# Reading an antibody interface with RnfH, one side chain at a time

An arginine on a strand of Protein RnfH stands out in this binding site: the starting antibody Fv meets it with a salt bridge, a hydrogen bond and close packing all at once. Every structure and outcome here is a computational prediction, and none comes from an assay.

Target: MAEPMISIEVAYAAVDRQALIRVQVPQGSTLRAALQASAIGQQFPELDLAACPVGIFGKQVSDPEQHVIQAGDRIEVYRPLLADPKEVRRLRAAKAAEARKRES

Starting Fv: VH: QVQLVQSGAEVKKPGASVKVSCKASGYTFTSYEIHWVRQAPGQGLEWMGYITPGNGATNYHQNFKDRVTMTRDTSISTAYMELSRLRSDDTAVYYCARGNMEFNIGKGMNPWGQGTTVTVSS VL: DIVMSQSPSSLSASVGDRVTITCKSSQSVFSSVFKKNELAWYQQKPGKSPKLLIYWASTLHSGVPDRFSGSGSGTDFTLTISSLQPEDFATYYCQQDYKGDTFGQGTKLEIK

Co-folded model of the target and the binder:
Amino acid sequence: MAEPMISIEVAYAAVDRQALIRVQVPQGSTLRAALQASAIGQQFPELDLAACPVGIFGKQVSDPEQHVIQAGDRIEVYRPLLADPKEVRRLRAAKAAEARKRES
Amino acid sequence: QVQLVQSGAEVKKPGASVKVSCKASGYTFTSYEIHWVRQAPGQGLEWMGYITPGNGATNYHQNFKDRVTMTRDTSISTAYMELSRLRSDDTAVYYCARGNMEFNIGKGMNPWGQGTTVTVSS
Amino acid sequence: DIVMSQSPSSLSASVGDRVTITCKSSQSVFSSVFKKNELAWYQQKPGKSPKLLIYWASTLHSGVPDRFSGSGSGTDFTLTISSLQPEDFATYYCQQDYKGDTFGQGTKLEIK
């Protein structure tokens, strides 16, 4: 039997460019698997698709390895570590704040 | 000159299918989505779905999901919309419209085709 | 679906008037990735295809007169025509494309 496919979108904005990619993935795919199956990493090789922070329609997903994507979802990839030293310092500060929240 | 030119008017009976073509010119066809939007006489615009010609991915509005098929032929820069099991309330002008910006949605649709009148009468 | 509600359904105005048309969405259309409200405005004259006026809620499309402006955020949006011209009598639609695509039902602007 052919595996049913669903349509999803993947969105990412770097400092100087942005993309919205529309792809079909197998029904039942996790968010992380669908992200890796997309072409977003080819356009943005700086992204660590296994670890980057992600959300769906404005809500961050805490466990994207387990989250099953639904047809019509837009995967939102948030900016990770950047080469710009100012942005790198900002992201490190944000990670430190987020880690403190998890321990509260 | 960026342009979308659609096939001519169609008259159909209930239960038939219609396939409308939309030929693109003046830009890289595979880099922009094509949307299909219809407008019944005296009514507003109704989004039907889109196709991404580069990879063929589609997204259909739930009201048409069972009856619509959107395809493309990249060799002739043409998108197609086929609506099956037509009913009289499918009588409308059918538009194709391009996403406004390459590789980026959220910026509206531009340009639009001239529209194709489909009349479904018993 | 995100429902787009326009008001008024129709209005009459005179050349030179300031006109305001509103559009409300049932959910936020703001993209946190792109930092933009994914909302567009279109003008349609009888027998013609729609014409893009504004995208990202407030960005004027190239070639559109600057008497047109868009404002708002989240769920509440406004199209303003600062000084109405004879060619502005048309039907106006808002459209979101954050989650799927939906159009408002339209606002018909007629000459008084």

Numbering is sequential along each chain rather than by antibody convention. The arginine is target R22, held by heavy-chain E33 and Y50. The light chain covers target A11 to A13, F57, R74 and E76, among others. Each trial modifies the baseline, the best design so far, and is compared with it.

## 1. Heavy-chain N104L

In silico, N104L in CDR-H3 should lower affinity for RnfH. The asparagine only grazes target Q18, whereas leucine packs against it. A hydrocarbon side chain may be a poor neighbor for this polar amide, despite the added contact. The baseline keeps N104.

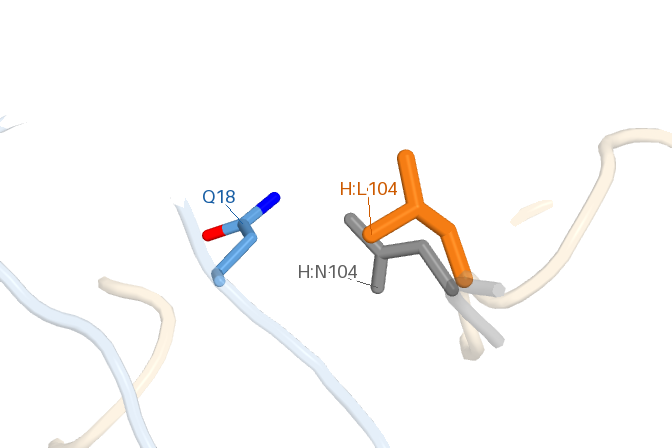
Heavy-chain N104L beside target Q18, with the old side chain in gray, the new one in orange and the target in blue. Throughout, dashed lines are the polar contacts of just the one model drawn; the text follows the consensus of the predictions, so the two can differ.

## 2. Light-chain V33I

V33I in CDR-L1 is predicted to be unfavorable for binding. Both side chains rest against target A11, Y12, A13, E76 and Y78, so the contacts alone do not explain the loss. Perhaps valine already fills the available space. V33 stays.

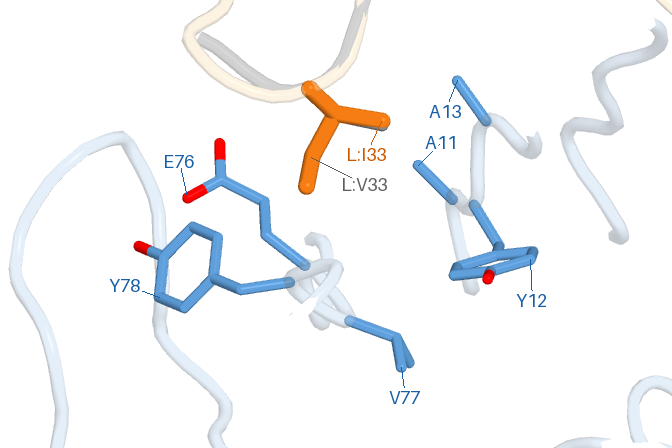
Light-chain V33I with target A11, Y12, A13 and E76 to Y78.

## 3. Heavy-chain A57V

With A57V in CDR-H2, predicted affinity improves over the baseline. Alanine scarcely reaches target R22 and Q24, while valine packs along R22, V23 and Q24. Its branches probably cover more of the strand, where even polar side chains offer nonpolar stems. A57V joins the baseline.

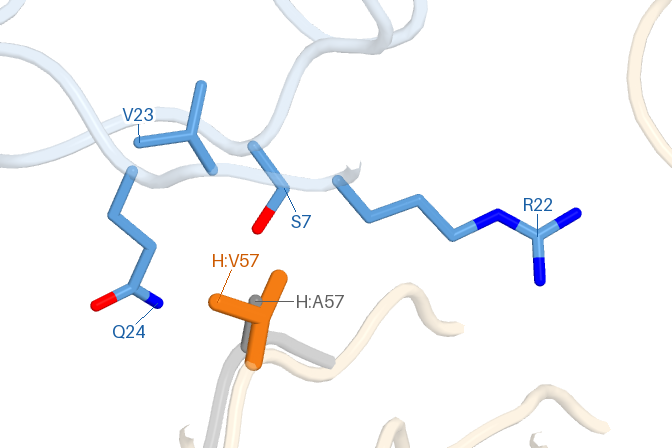
Heavy-chain A57V with target S7, R22, V23 and Q24.

## 4. Light-chain Y98I

In silico, Y98I in CDR-L3 should sharply lower affinity. Tyrosine lies against target F57 and hydrogen-bonds to E76 and the backbone of G58, while its own backbone bonds to R74. The variant cannot be placed reliably on the target. Isoleucine has neither ring nor hydroxyl, which plausibly explains the loss. Y98 stays.

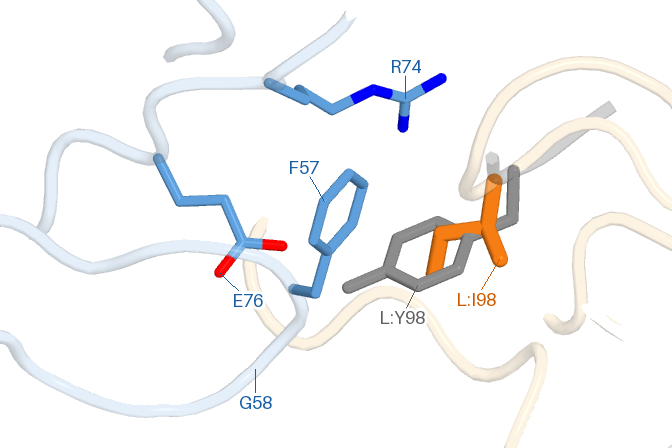
Light-chain Y98I with target F57, G58, R74 and E76.

## 5. Light-chain S32V and E38T

Together, S32V and E38T in CDR-L1 are predicted to be strongly unfavorable. In the baseline, S32 brushes target E76 and Y78, and E38 forms a salt bridge with target R74. No dependable model of the new complex emerges. Removing the negative charge is a likely cause, but the two substitutions cannot be judged separately. Neither is kept.

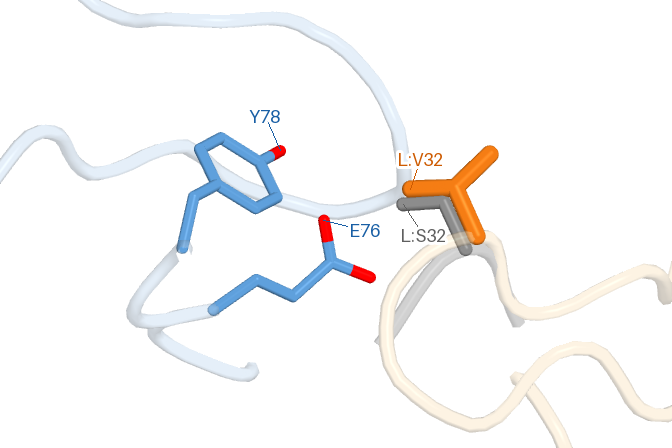
Light-chain S32V near target E76 and Y78, with the variant laid onto the earlier design's pose.

## 6. Heavy-chain M101T

With M101T in CDR-H3, computed affinity rises above the baseline. Neither residue makes lasting contact with RnfH, but the interface changes elsewhere. Heavy-chain E102 gains a hydrogen bond to target Q43, and heavy-chain E33 and I105 gain packing against target R22 and A19, respectively. Heavy-chain N55 loses its bond to the backbone of R22. The smaller threonine may act indirectly, letting the loop settle differently. M101T is carried forward.

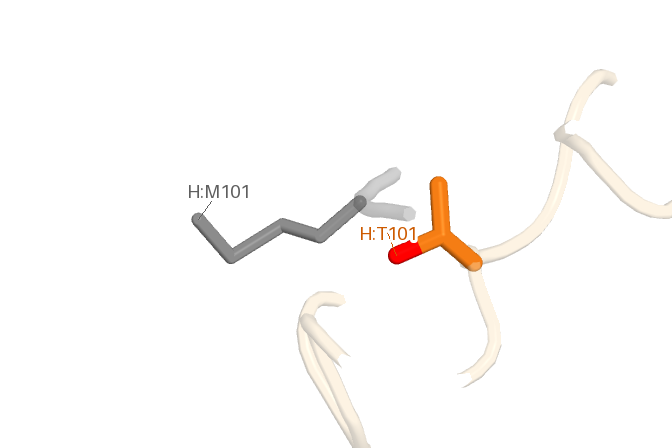
Heavy-chain M101T, with the old binder laid onto the new pose and no target residue close enough to draw.

## 7. Light-chain Y98M

By computation, Y98M should greatly weaken binding. Tyrosine here packs against target F57 and R74 and hydrogen-bonds to G58, R74 and E76, whereas the variant's placement is uncertain. Methionine is flexible and hydrophobic, but that apparently cannot replace a flat ring with a polar tip. The baseline is unchanged.

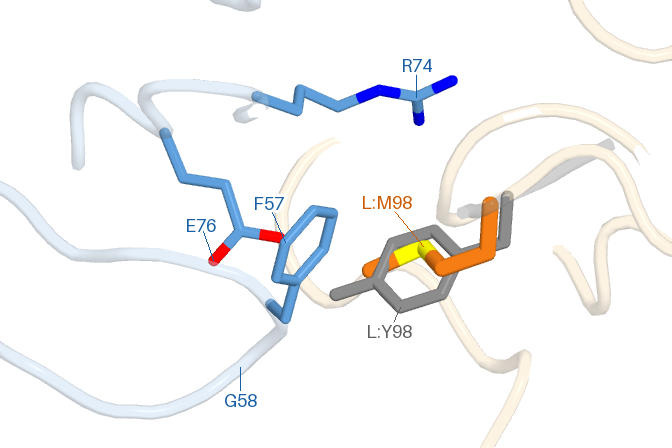
Light-chain Y98M with target F57, G58, R74 and E76.

## 8. Heavy-chain T58S

T58S in CDR-H2 has essentially no predicted effect on binding. Both residues hydrogen-bond to target S7 through their own backbone, which is probably why threonine's methyl group matters little. The baseline keeps T58.

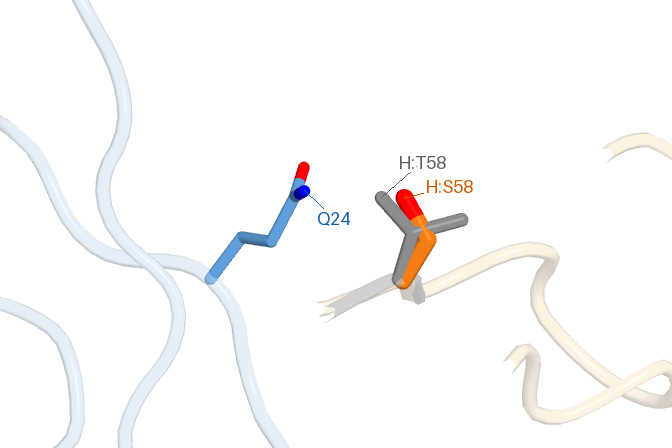
Heavy-chain T58S with target Q24.

## 9. Heavy-chain E102F

With E102F in CDR-H3, modelled affinity falls far below the baseline. Phenylalanine preserves the backbone-to-backbone hydrogen bond with target L20 and packs against A19, I21 and Q43, but gives up glutamate's hydrogen bond to Q43. The added nonpolar bulk seems a poor trade for that polar pairing. E102 stays.

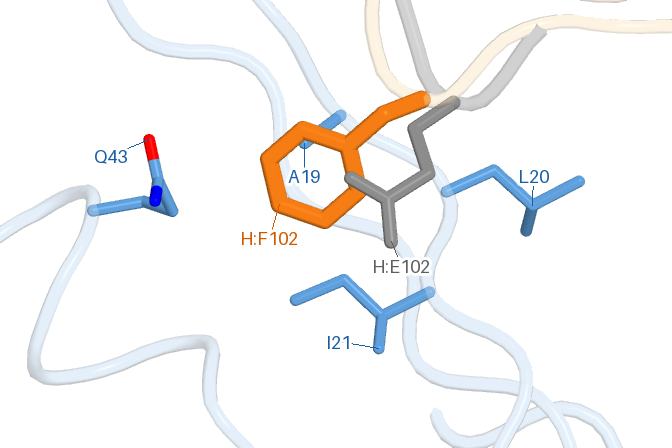
Heavy-chain E102F with target A19, L20, I21 and Q43.

## 10. Heavy-chain E102W and light-chain E38D

In silico, heavy-chain E102W with light-chain E38D should lower affinity severely. The original glutamates engage target L20 and Q43 from the heavy chain and target R74 from the light chain. The variant has no trustworthy bound arrangement. Tryptophan may be too bulky, and aspartate, though still negative, may be too short for the salt bridge. Either or both could be responsible, and neither is kept.

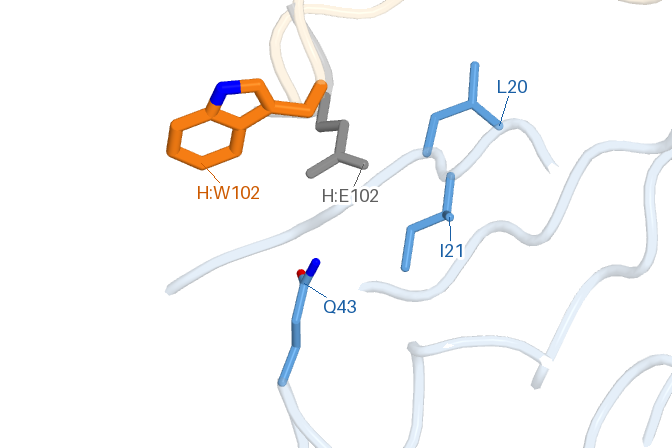
Heavy-chain E102W with target L20, I21 and Q43, the variant laid onto the earlier design's pose.

## 11. Heavy-chain T52V and I105P

The pairing of T52V in CDR-H2 and I105P in CDR-H3 is predicted to be favorable. Threonine only skims target R22, while valine, with a methyl in place of the hydroxyl, packs against it. Proline retains isoleucine's packing with target Q18 and L20 but not with A19, and its ring may stiffen the loop in a useful shape. The gain cannot be assigned to either alone, and both enter the baseline.

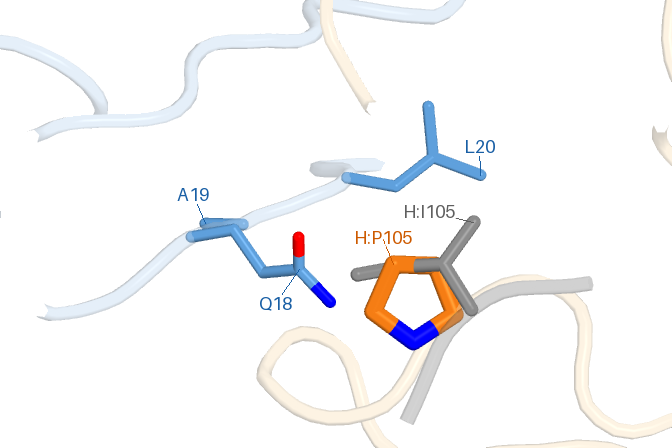
Heavy-chain I105P with target Q18, A19 and L20.

## 12. Heavy-chain F103T

With F103T in CDR-H3, predicted affinity stays near the baseline. Phenylalanine leans on target A19 and Q43, whereas threonine makes only glancing contact with these and Q18. Meanwhile, heavy-chain E102 gains packing against target I21, which may compensate. The baseline keeps F103.

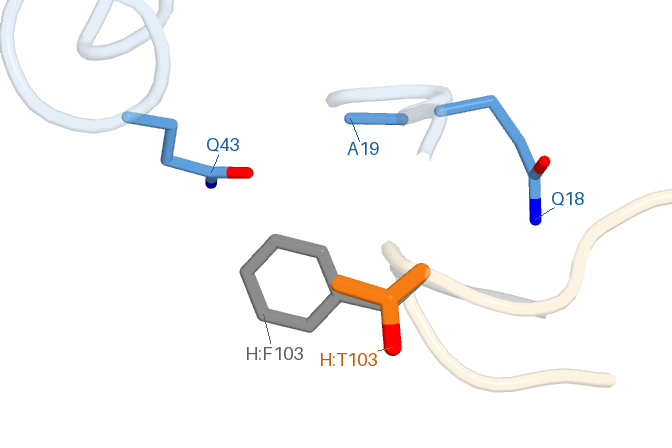
Heavy-chain F103T with target Q18, A19 and Q43.

## 13. Light-chain Y98E

In silico, Y98E should reduce affinity drastically. Tyrosine's contacts with target F57, G58, R74 and E76 give way to a complex too uncertain to interpret. Like isoleucine and methionine, glutamate lacks the ring, and its charge may also repel target E76. Y98 stays.

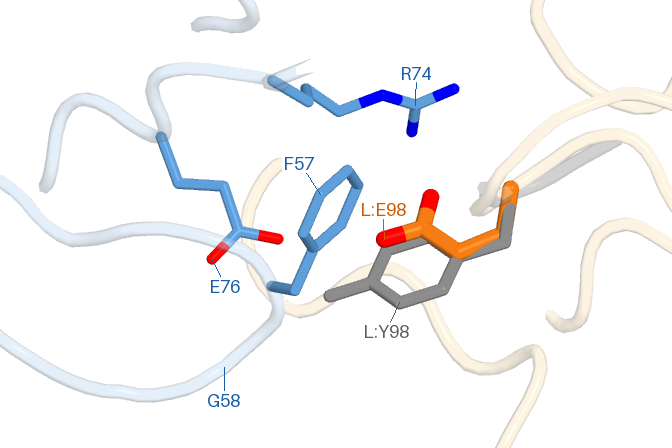
Light-chain Y98E with target F57, G58, R74 and E76, the variant laid onto the earlier design's pose.

## 14. Heavy-chain N110D

N110D in CDR-H3 is computed to have little effect on binding. Neither the amide nor the acid touches RnfH consistently, which may be why the charge is tolerated. Heavy-chain V57 loses its packing against target R22 without evident cost. N110 stays.

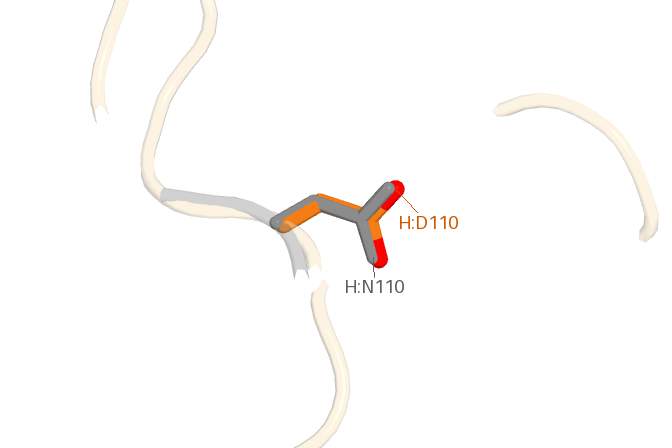
Heavy-chain N110D, with no target residue near enough to draw.

## 15. Heavy-chain V57I and light-chain Y98F

With heavy-chain V57I and light-chain Y98F, predicted affinity drops below the baseline. Isoleucine covers target R22, V23 and Q24 as valine does. Phenylalanine keeps the packing with target F57 and the backbone bond to R74, but loses the hydrogen bonds to G58 and E76. Heavy-chain E33 also stops packing against target R22.

The missing hydroxyl is a plausible cause, although V57I may contribute. The loss is milder than with the other Y98 substitutions, suggesting that the ring itself has value. Neither substitution is kept.

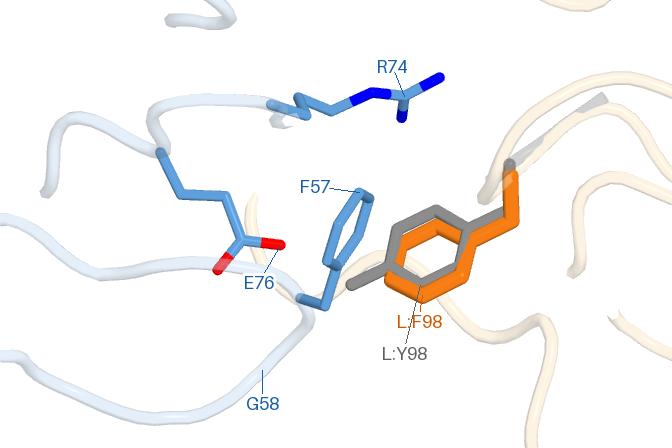
Light-chain Y98F with target F57, G58, R74 and E76.

## The resulting design

The best design is the baseline set in trial 11, carrying heavy-chain T52V, A57V, M101T and I105P. It is predicted to bind far better than the starting Fv, and its interface is modelled with confidence.

Final Fv: VH: QVQLVQSGAEVKKPGASVKVSCKASGYTFTSYEIHWVRQAPGQGLEWMGYIVPGNGVTNYHQNFKDRVTMTRDTSISTAYMELSRLRSDDTAVYYCARGNTEFNPGKGMNPWGQGTTVTVSS VL: DIVMSQSPSSLSASVGDRVTITCKSSQSVFSSVFKKNELAWYQQKPGKSPKLLIYWASTLHSGVPDRFSGSGSGTDFTLTISSLQPEDFATYYCQQDYKGDTFGQGTKLEIK

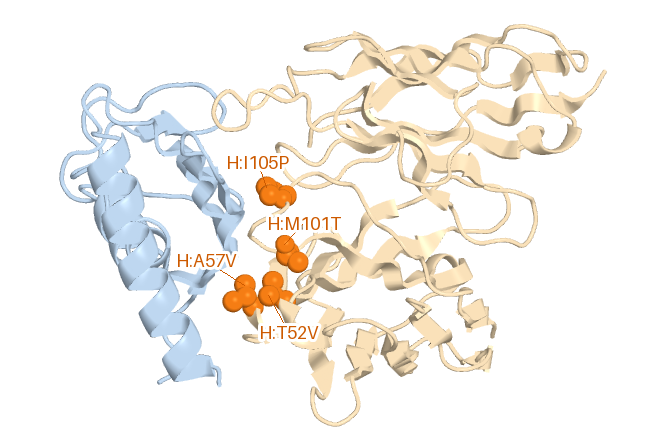
The whole final complex, with RnfH in pale blue, the Fv in pale orange and the side chains that differ from the start as orange spheres.

## What RnfH wants from a binder

On the light chain, the predictions favor tyrosine at 98, with a ring for target F57 and a hydroxyl suited to G58 and E76. They prefer valine to isoleucine at 33, beside F34 on the target's alanine-rich patch. They also support glutamate at 38, opposite target R74, although it is never changed alone.

On the heavy chain, they favor surrounding target R22 with E33, Y50 and compact hydrophobic residues: valine at 57, and valine at 52 when paired with proline at 105, which rests on target Q18 and L20. CDR-H3 fares better with threonine at 101 and with glutamate at 102 to meet target Q43. Positions 58, 103 and 110 tolerate the substitutions tried.

The predictions argue against replacing light-chain Y98, and against a bulky aromatic at heavy-chain 102 or leucine at heavy-chain 104. Extra packing appears useful along target R22 to Q24, but is a poor exchange for an existing hydrogen bond such as the one to target Q43.